# Tuning a minibinder against a Rikenellaceae regulator

The target is a predicted transcriptional regulator from Rikenellaceae, or possibly one domain of it: MNTKITELTRGEEEIMQILWRLGDAVVNDIIARTDEPHPKYTTVATFLKILENKGFVSHTAEGKSHRYFPLIGREEYARGVMSSMLSSYFDGSLAQLVSFFSRHENISAREMDEILEIMRNAKK

The starting design is a 63-residue minibinder: SSARREFFRALKRLIRALLRFARFERSGRARSDPRERRRLKRAFLRAFADAFFAFLRWKRSLA

A model of the two together, with the target as the first chain:
Amino acid sequence: MNTKITELTRGEEEIMQILWRLGDAVVNDIIARTDEPHPKYTTVATFLKILENKGFVSHTAEGKSHRYFPLIGREEYARGVMSSMLSSYFDGSLAQLVSFFSRHENISAREMDEILEIMRNAKK
Amino acid sequence: SSARREFFRALKRLIRALLRFARFERSGRARSDPRERRRLKRAFLRAFADAFFAFLRWKRSLA
């Protein structure tokens, strides 16, 4: 068992991607980094509250507003949900992921076997 | 699509980073050069996260 980290919704993940790039931010900084049309202030604030309740972010006070920062790193998040994603899309098999990739790249059978053994061990 | 191409580029970089890290781990230098080991491991973990998020973008583009 790797982690208690749950997969985020699309909106929640977009907020986290911005925070991971910025390091910390107030709501308006986050809005400025979104694609048009920009979300409303209250929409972003609601996502941050949800993320805080999930343990993904915290904040410090900055005047009347909050400055948010991630508690869970980008790599930590990706690693924490990897097995769930592989289970959903590759029948829980790293071998199937690597096989899927090899249909689009020239990887030798020996390199494939090496990669599979390494990935299997790296999960530990 | 561009999302699909991004994913396969990211996956290729991940495979290369994994091979580099694993070959270093099996070398005689793995225990005597912890700075290089940490650098290679960090590069692998970053490549993994990149591929993971590229996969999510591609998955969402299919919806």

The site is mostly helical. It takes in the target's E7 to W20, a stretch from R74 to F90, and the region from V98 to A122, mixing charged side chains with aromatic and aliphatic ones.

Every complex here is a computed model, and every binding outcome is a prediction from it, not a measurement. Each mutant is made from, and compared with, the best design so far, called the incumbent.

## 1. L56R

Is the L56R mutant predicted to be an improvement or a regression? Neither; it performs on par. The substitution puts a positive charge in place of a leucine on the binder's second helix. Neither version settles into a reliable position on the target, so there are no contacts to compare. The starting design remains the incumbent.

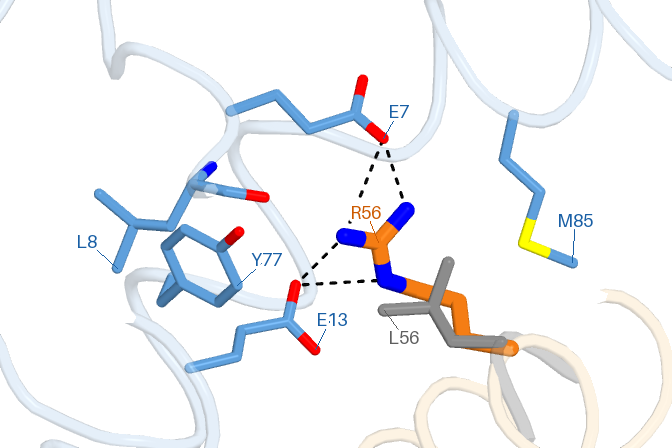
L56R near the target's E7, L8, E13 and Y77, with the old side chain in gray, the new one in orange and target residues in blue. In every panel, a dashed line is a polar contact in that particular model; a bond that most other predictions lack is treated as absent in the text.

## 2. R60M

Does the R60M mutant lose predicted affinity? Yes, and it is dropped. Methionine removes a charge near the end of the second helix while keeping a long, flexible side chain. Placement is uncertain both before and after, which leaves the loss unexplained.

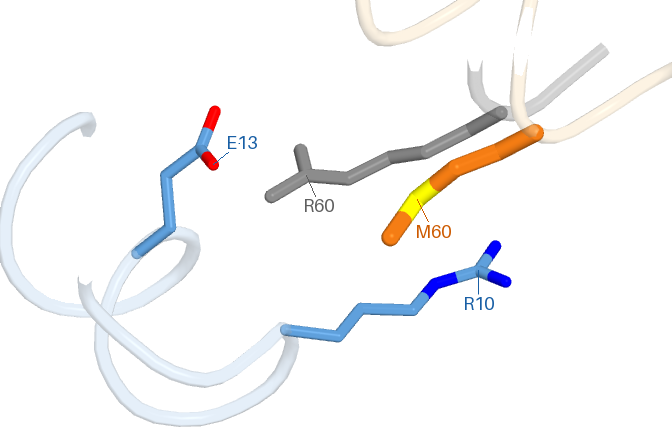
R60M beside the target's R10 and E13.

## 3. F53Y+K59A

Is predicted binding lower or higher after F53Y+K59A? Lower. The second helix gains a ring hydroxyl and loses a lysine, but the binder still has no dependable placement. Neither substitution can be singled out, and neither is kept.

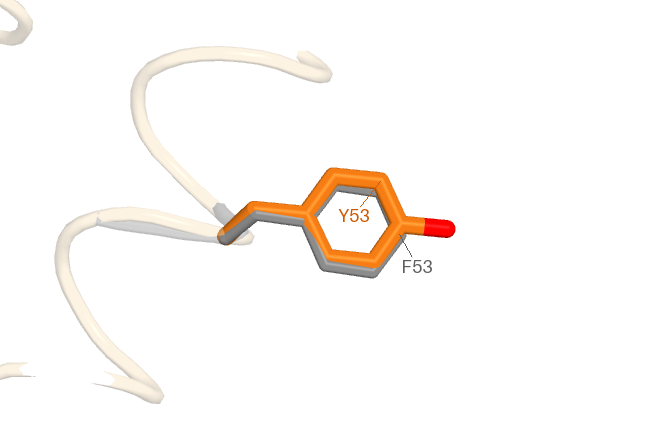
F53Y, with the old binder laid onto the new pose and no target residue near enough to draw.

## 4. L11G+L56R+R60W

What verdict do the predictions give L11G+L56R+R60W? Favourable; binding goes up, and a defined complex appears. The binder's R56 forms salt bridges with the target's E7 and E13, and hydrogen bonds to its Y77 and the backbone of its L8. The binder's W60 lies against the target's R10 and E13, while G11, on the first helix, only grazes the target's F101.

L56R alone made no difference, so the gain needs at least one of its companions. Plausibly the tryptophan helps seat this end of the helix, letting the arginine reach its acidic partners. All three substitutions enter the new incumbent.

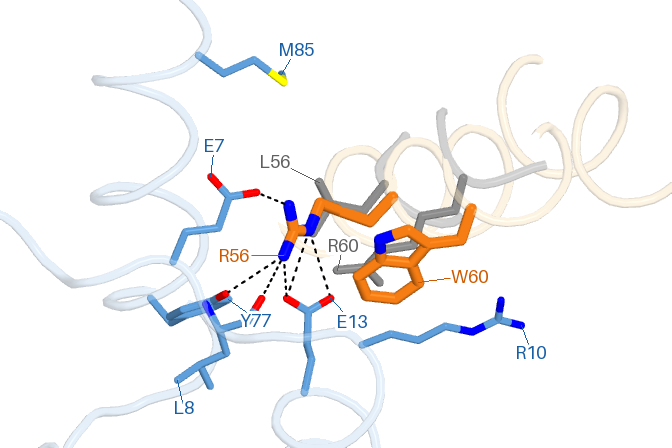
L56R and R60W among the target's E7, L8, R10, E13 and Y77.

## 5. A22M+D50Q

Is A22M+D50Q a modelled improvement or a regression? A regression, and the binder's placement becomes uncertain. In the incumbent, A22 on the first helix touches the target's I118, and D50 on the second pairs with the target's R74. Methionine may crowd the first spot, and neutral glutamine cannot keep the salt bridge. Either could be responsible.

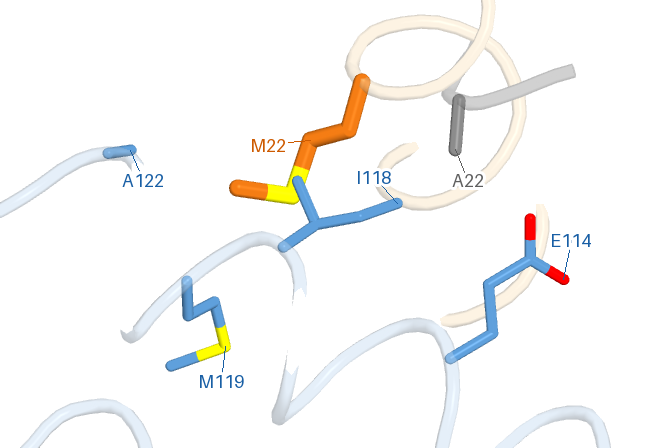
A22M near the target's E114, I118, M119 and A122.

## 6. A22I+F53N

Does the A22I+F53N mutant lose computed affinity? Yes, along with any reliable docking. The binder's F53 had been nestled among the target's E13, Q17, W20, R74, Y77 and A78. A small, polar asparagine is unlikely to fill that space, though the branched isoleucine could also interfere near the target's I118. The incumbent stands.

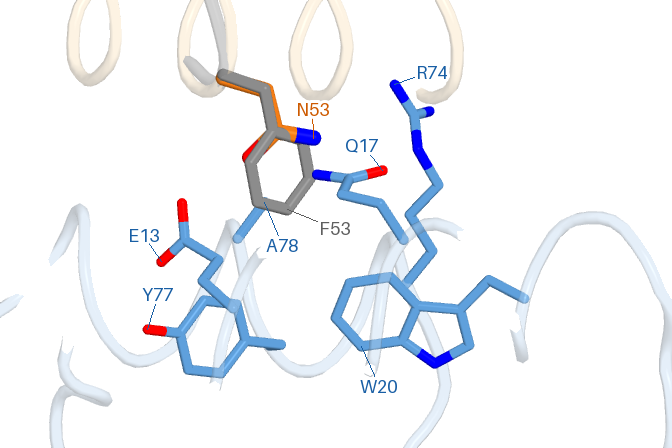
F53N with the target's Q17, W20, R74 and Y77, the mutant laid onto the earlier design's pose.

## 7. W60Q

Is modelled binding lower or higher after W60Q? Lower, and the complex is no longer well defined. This single substitution isolates the binder's W60, which covered the target's R10 and E13. A broad indole ring probably offers those long side chains a surface that glutamine cannot, nor the arginine and methionine seen here earlier. The tryptophan stays.

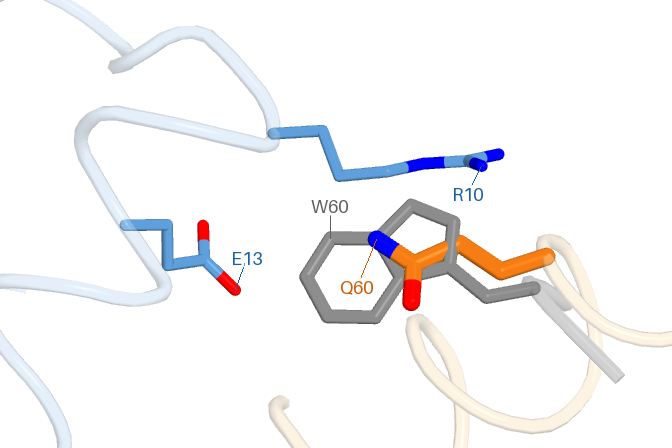
W60Q beside the target's R10 and E13.

## 8. K12Q+A22S+F55Y

What is the predicted verdict on K12Q+A22S+F55Y? Neutral; binding is flat. The binder's K12 leaned on the target's E105, whereas Q12 only brushes it and H104. S22 trades contact with the target's I118 for a hydrogen bond to E114, and Y55 keeps the target's M85 while also reaching F90.

Elsewhere, the binder's R16 gains a salt bridge to the target's E105, and its R23 loses one to E114. Gains and losses may cancel, and nothing is carried forward.

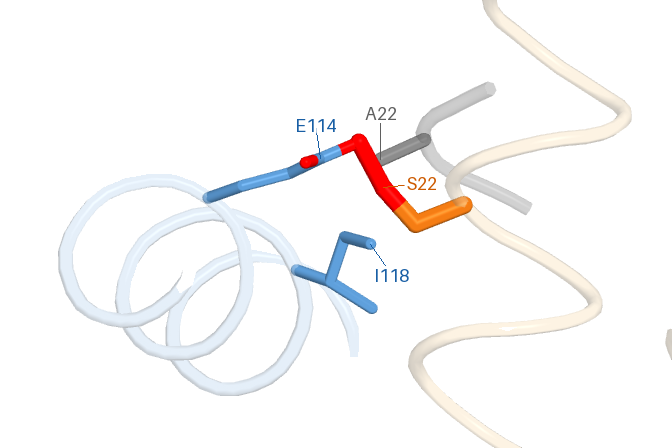
A22S beside the target's E114 and I118.

## 9. G11L+F48L

In predicted binding, does G11L+F48L improve on the incumbent or fall behind it? Neither; it is on par. The restored L11 finds no lasting partner, and L48 touches the target's M82 as phenylalanine did. The binder shifts, with its F7 leaving the target's F101 and its F8 leaving F100 and H104. Neither the glycine at 11 nor the ring at 48 looks essential, but the incumbent is unchanged.

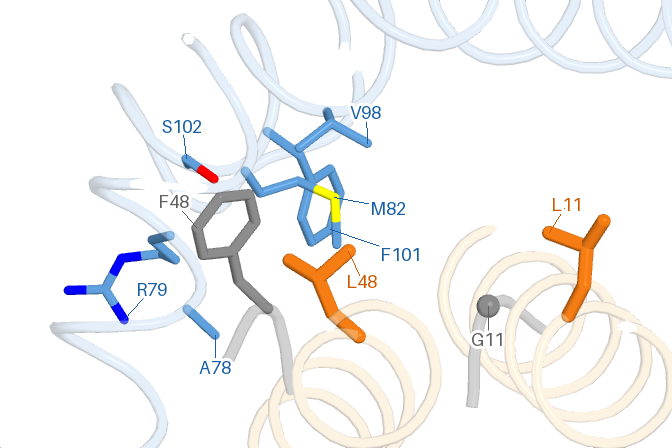
F48L and G11L with the target's A78, R79, M82, V98 and F101.

## 10. F8I+D50Y+F53N

Does F8I+D50Y+F53N cost predicted affinity? Yes, and the mutant has no trustworthy placement. It removes the binder's F8 ring from the target's F100, F101 and H104, the D50 charge from the target's R74, and the F53 ring from the pocket by the target's W20 and Y77. With so much altered, the cost cannot be apportioned, and the mutant is set aside.

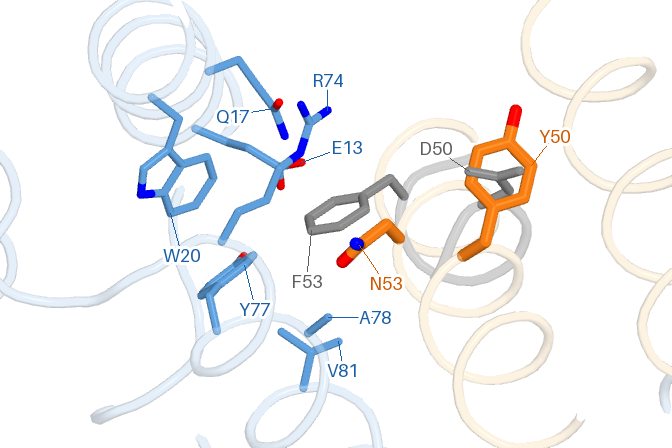
F53N and D50Y among the target's Q17, W20, R74, Y77 and A78.

## 11. L19F+F53Y+W60D

Is computed binding lower or higher after L19F+F53Y+W60D? Lower, with the docking again in doubt. The binder's L19 had rested against the target's E111 and I115, where a ring may fit poorly, and Y53 would bring a hydroxyl into a snug pocket. Losing W60 could suffice, given the W60Q result, especially as aspartate would sit near the target's acidic E13. None is kept.

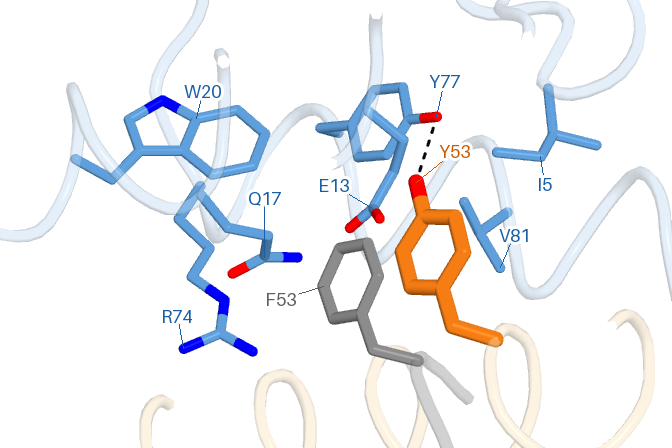
F53Y among the target's E13, Q17, W20, R74 and Y77.

## 12. F55L

What verdict does the modelling give F55L? Neutral; predicted binding holds level. The binder's phenylalanine lay against the target's M85, which leucine only just reaches. Since tyrosine was also tolerated in a combination, the exact side chain here seems to matter little. The incumbent keeps F55.

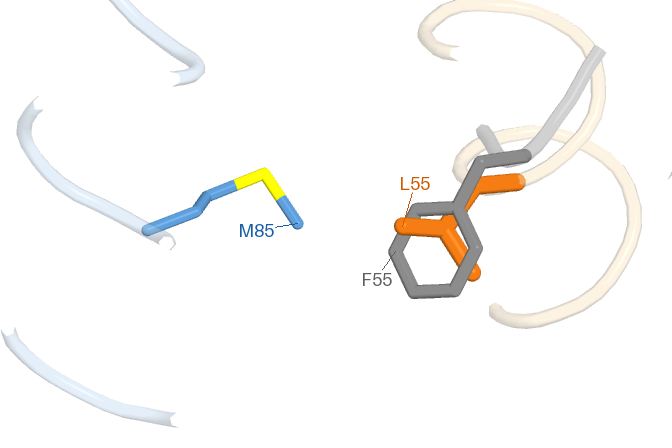
F55L beside the target's M85.

## 13. F7Y+A22Y+F53N

Is F7Y+A22Y+F53N expected to be an improvement or a regression? A regression, without a settled complex. The binder's F7 had met the target's F100 and F101, a nonpolar setting that may not suit a hydroxyl. Tyrosine is also far bulkier than the alanine facing the target's I118, and the F53 ring is gone again. The causes cannot be separated, and the incumbent stays.

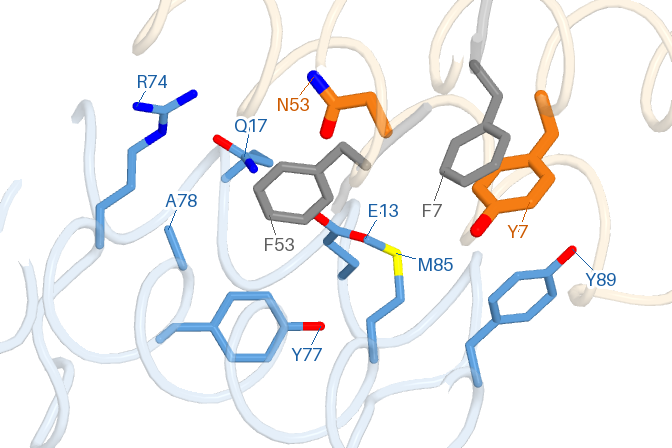
F53N and F7Y with the target's Q17, R74, Y77, M85 and Y89.

## 14. K12Y+A49S

Does the K12Y+A49S mutant lose modelled affinity? No, affinity is preserved. The binder's Y12 retains the contact lysine had with the target's E105 and adds I107. Where A49 sat against the target's E75, serine lightly touches R74, E75 and A78. Both positions appear accommodating, but neither substitution is adopted.

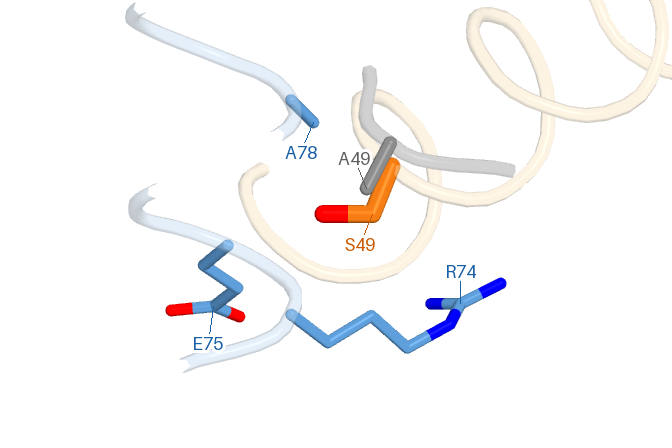
A49S near the target's R74, E75 and A78.

## 15. F48Q+F52V

Is predicted binding lower or higher after F48Q+F52V? Much higher. The binder's Q48 still touches the target's M82. V52 keeps the target's A78, V81 and M82, but gives up the contacts that phenylalanine made with Y77 and M85.

The first helix readjusts too. The binder's F7 now reaches the target's M85, L18 reaches M119, and R16 forms a salt bridge with E105, while a few contacts lapse, including that of the binder's A22 with the target's I118. Perhaps the bulky rings had kept the binder from seating well. V52 is never tested alone, so the credit belongs to the pair, which enters the new incumbent.

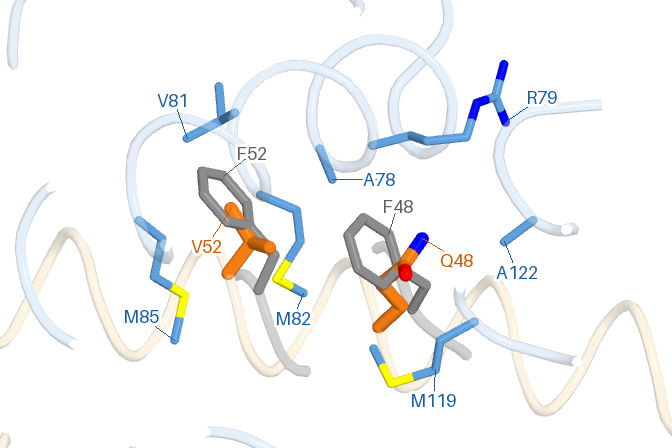
F52V and F48Q against the target's A78, R79, V81, M82 and M85.

## 16. Q48E

What is the computed verdict on Q48E? Favourable; predicted binding goes up. Glutamate is nearly the same shape as glutamine and keeps the contact with the target's M82, but adds a salt bridge to the target's R79. That charge pairing is the likely source of the gain, and E48 is carried forward.

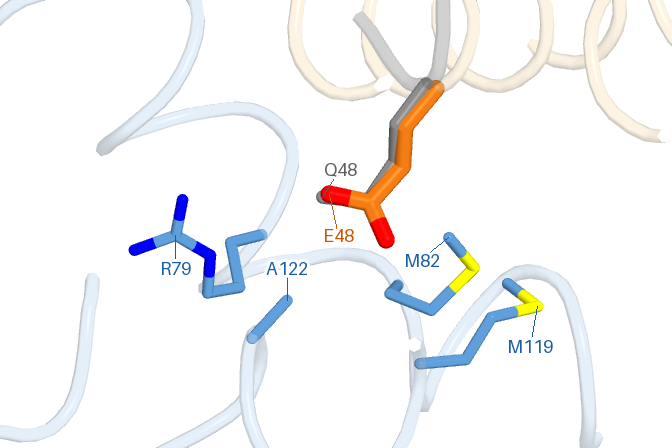
Q48E near the target's R79 and M82.

## 17. L18D

Is the L18D mutant a predicted improvement or a regression? A regression. The binder's L18 fitted against the target's I115, I118 and M119, whereas aspartate holds no consistent contact. A short, charged side chain is presumably a poor match for this oily patch. Other contacts rearrange, with the binder's F7 losing the target's M85 and F90. Leucine stays.

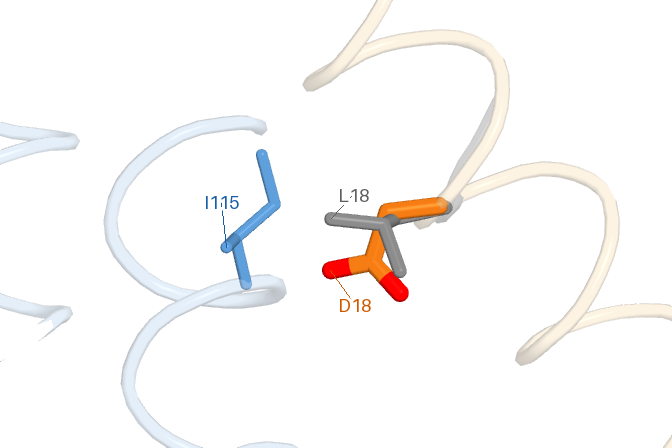
L18D near the target's I115, with the old binder laid onto the new pose.

## 18. R26L+E48Q

Does R26L+E48Q lose predicted affinity? Yes, affinity falls. The binder's R26 formed salt bridges with the target's E111 and E114, despite lying close to the like-charged R110. Leucine gives these up and touches the target's I118 instead. E48Q removes the bridge to the target's R79 and undoes an earlier gain, so it could explain the drop without R26L. Both charged residues are retained.

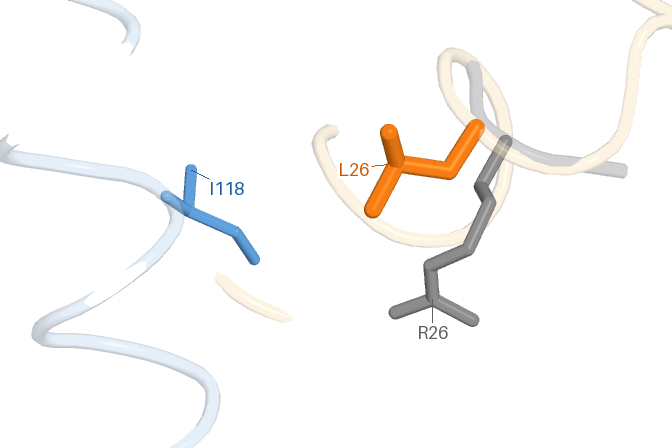
R26L near the target's I118, with the old binder laid onto the new pose.

## 19. F8L

Is modelled binding lower or higher after F8L? Neither; it is essentially the same. The binder's F8 touched the target's F100 and F101, and leucine keeps only F100. Elsewhere, the binder's K41 gains a hydrogen bond to the backbone of the target's K124. A smaller hydrophobic residue seems adequate at 8, but the incumbent stands.

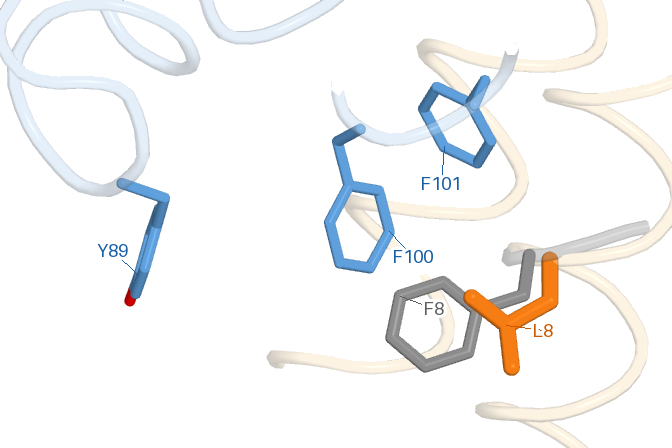
F8L near the target's Y89, F100 and F101.

## The resulting design

The best design overall is the incumbent from trial 16: SSARREFFRAGKRLIRALLRFARFERSGRARSDPRERRRLKRAFLRAEADAVFAFRRWKWSLA

It carries L11G+F48E+F52V+L56R+R60W. Its interface is modelled with confidence, and it is predicted to bind far better than the starting design.

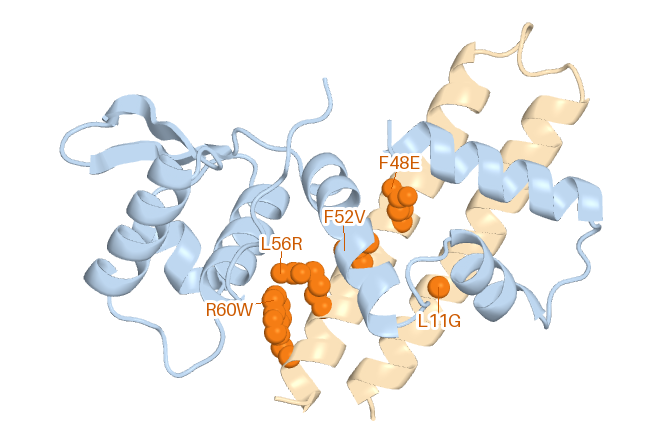
The whole final complex, with the target in pale blue, the binder in pale orange and side chains that differ from the start as orange spheres.

## What this target wants

On the binder's second helix, the predictions favor tryptophan at 60 against the target's R10 and E13, and glutamate at 48 facing its R79; single substitutions support both. They also favor a compact valine at 52 over the target's A78 and M82, though it arrived with a change at 48. Arginine at 56 pairs with the target's E7 and E13, but is not enough alone. Phenylalanine at 53, beside the target's W20 and Y77, and aspartate at 50, facing its R74, look worth keeping, although they were only replaced in combinations.

On the first helix, the predictions favor a hydrophobic face, most clearly leucine at 18 against the target's I115, I118 and M119. The binder's F7 and I15 meet the target's F101, and its L19 meets I115. Its arginines at 16, 23 and 26 pair with the target's acidic E105, E111 and E114, though their separate worth is untested. Binder positions 8, 11, 12, 49 and 55 allow some variation.

The predictions argue against a negative charge at binder position 18, giving up the tryptophan at 60, neutralizing 48, or keeping rings at both 48 and 52. More tentatively, they discourage bulky residues at 22 and polar replacements at 53.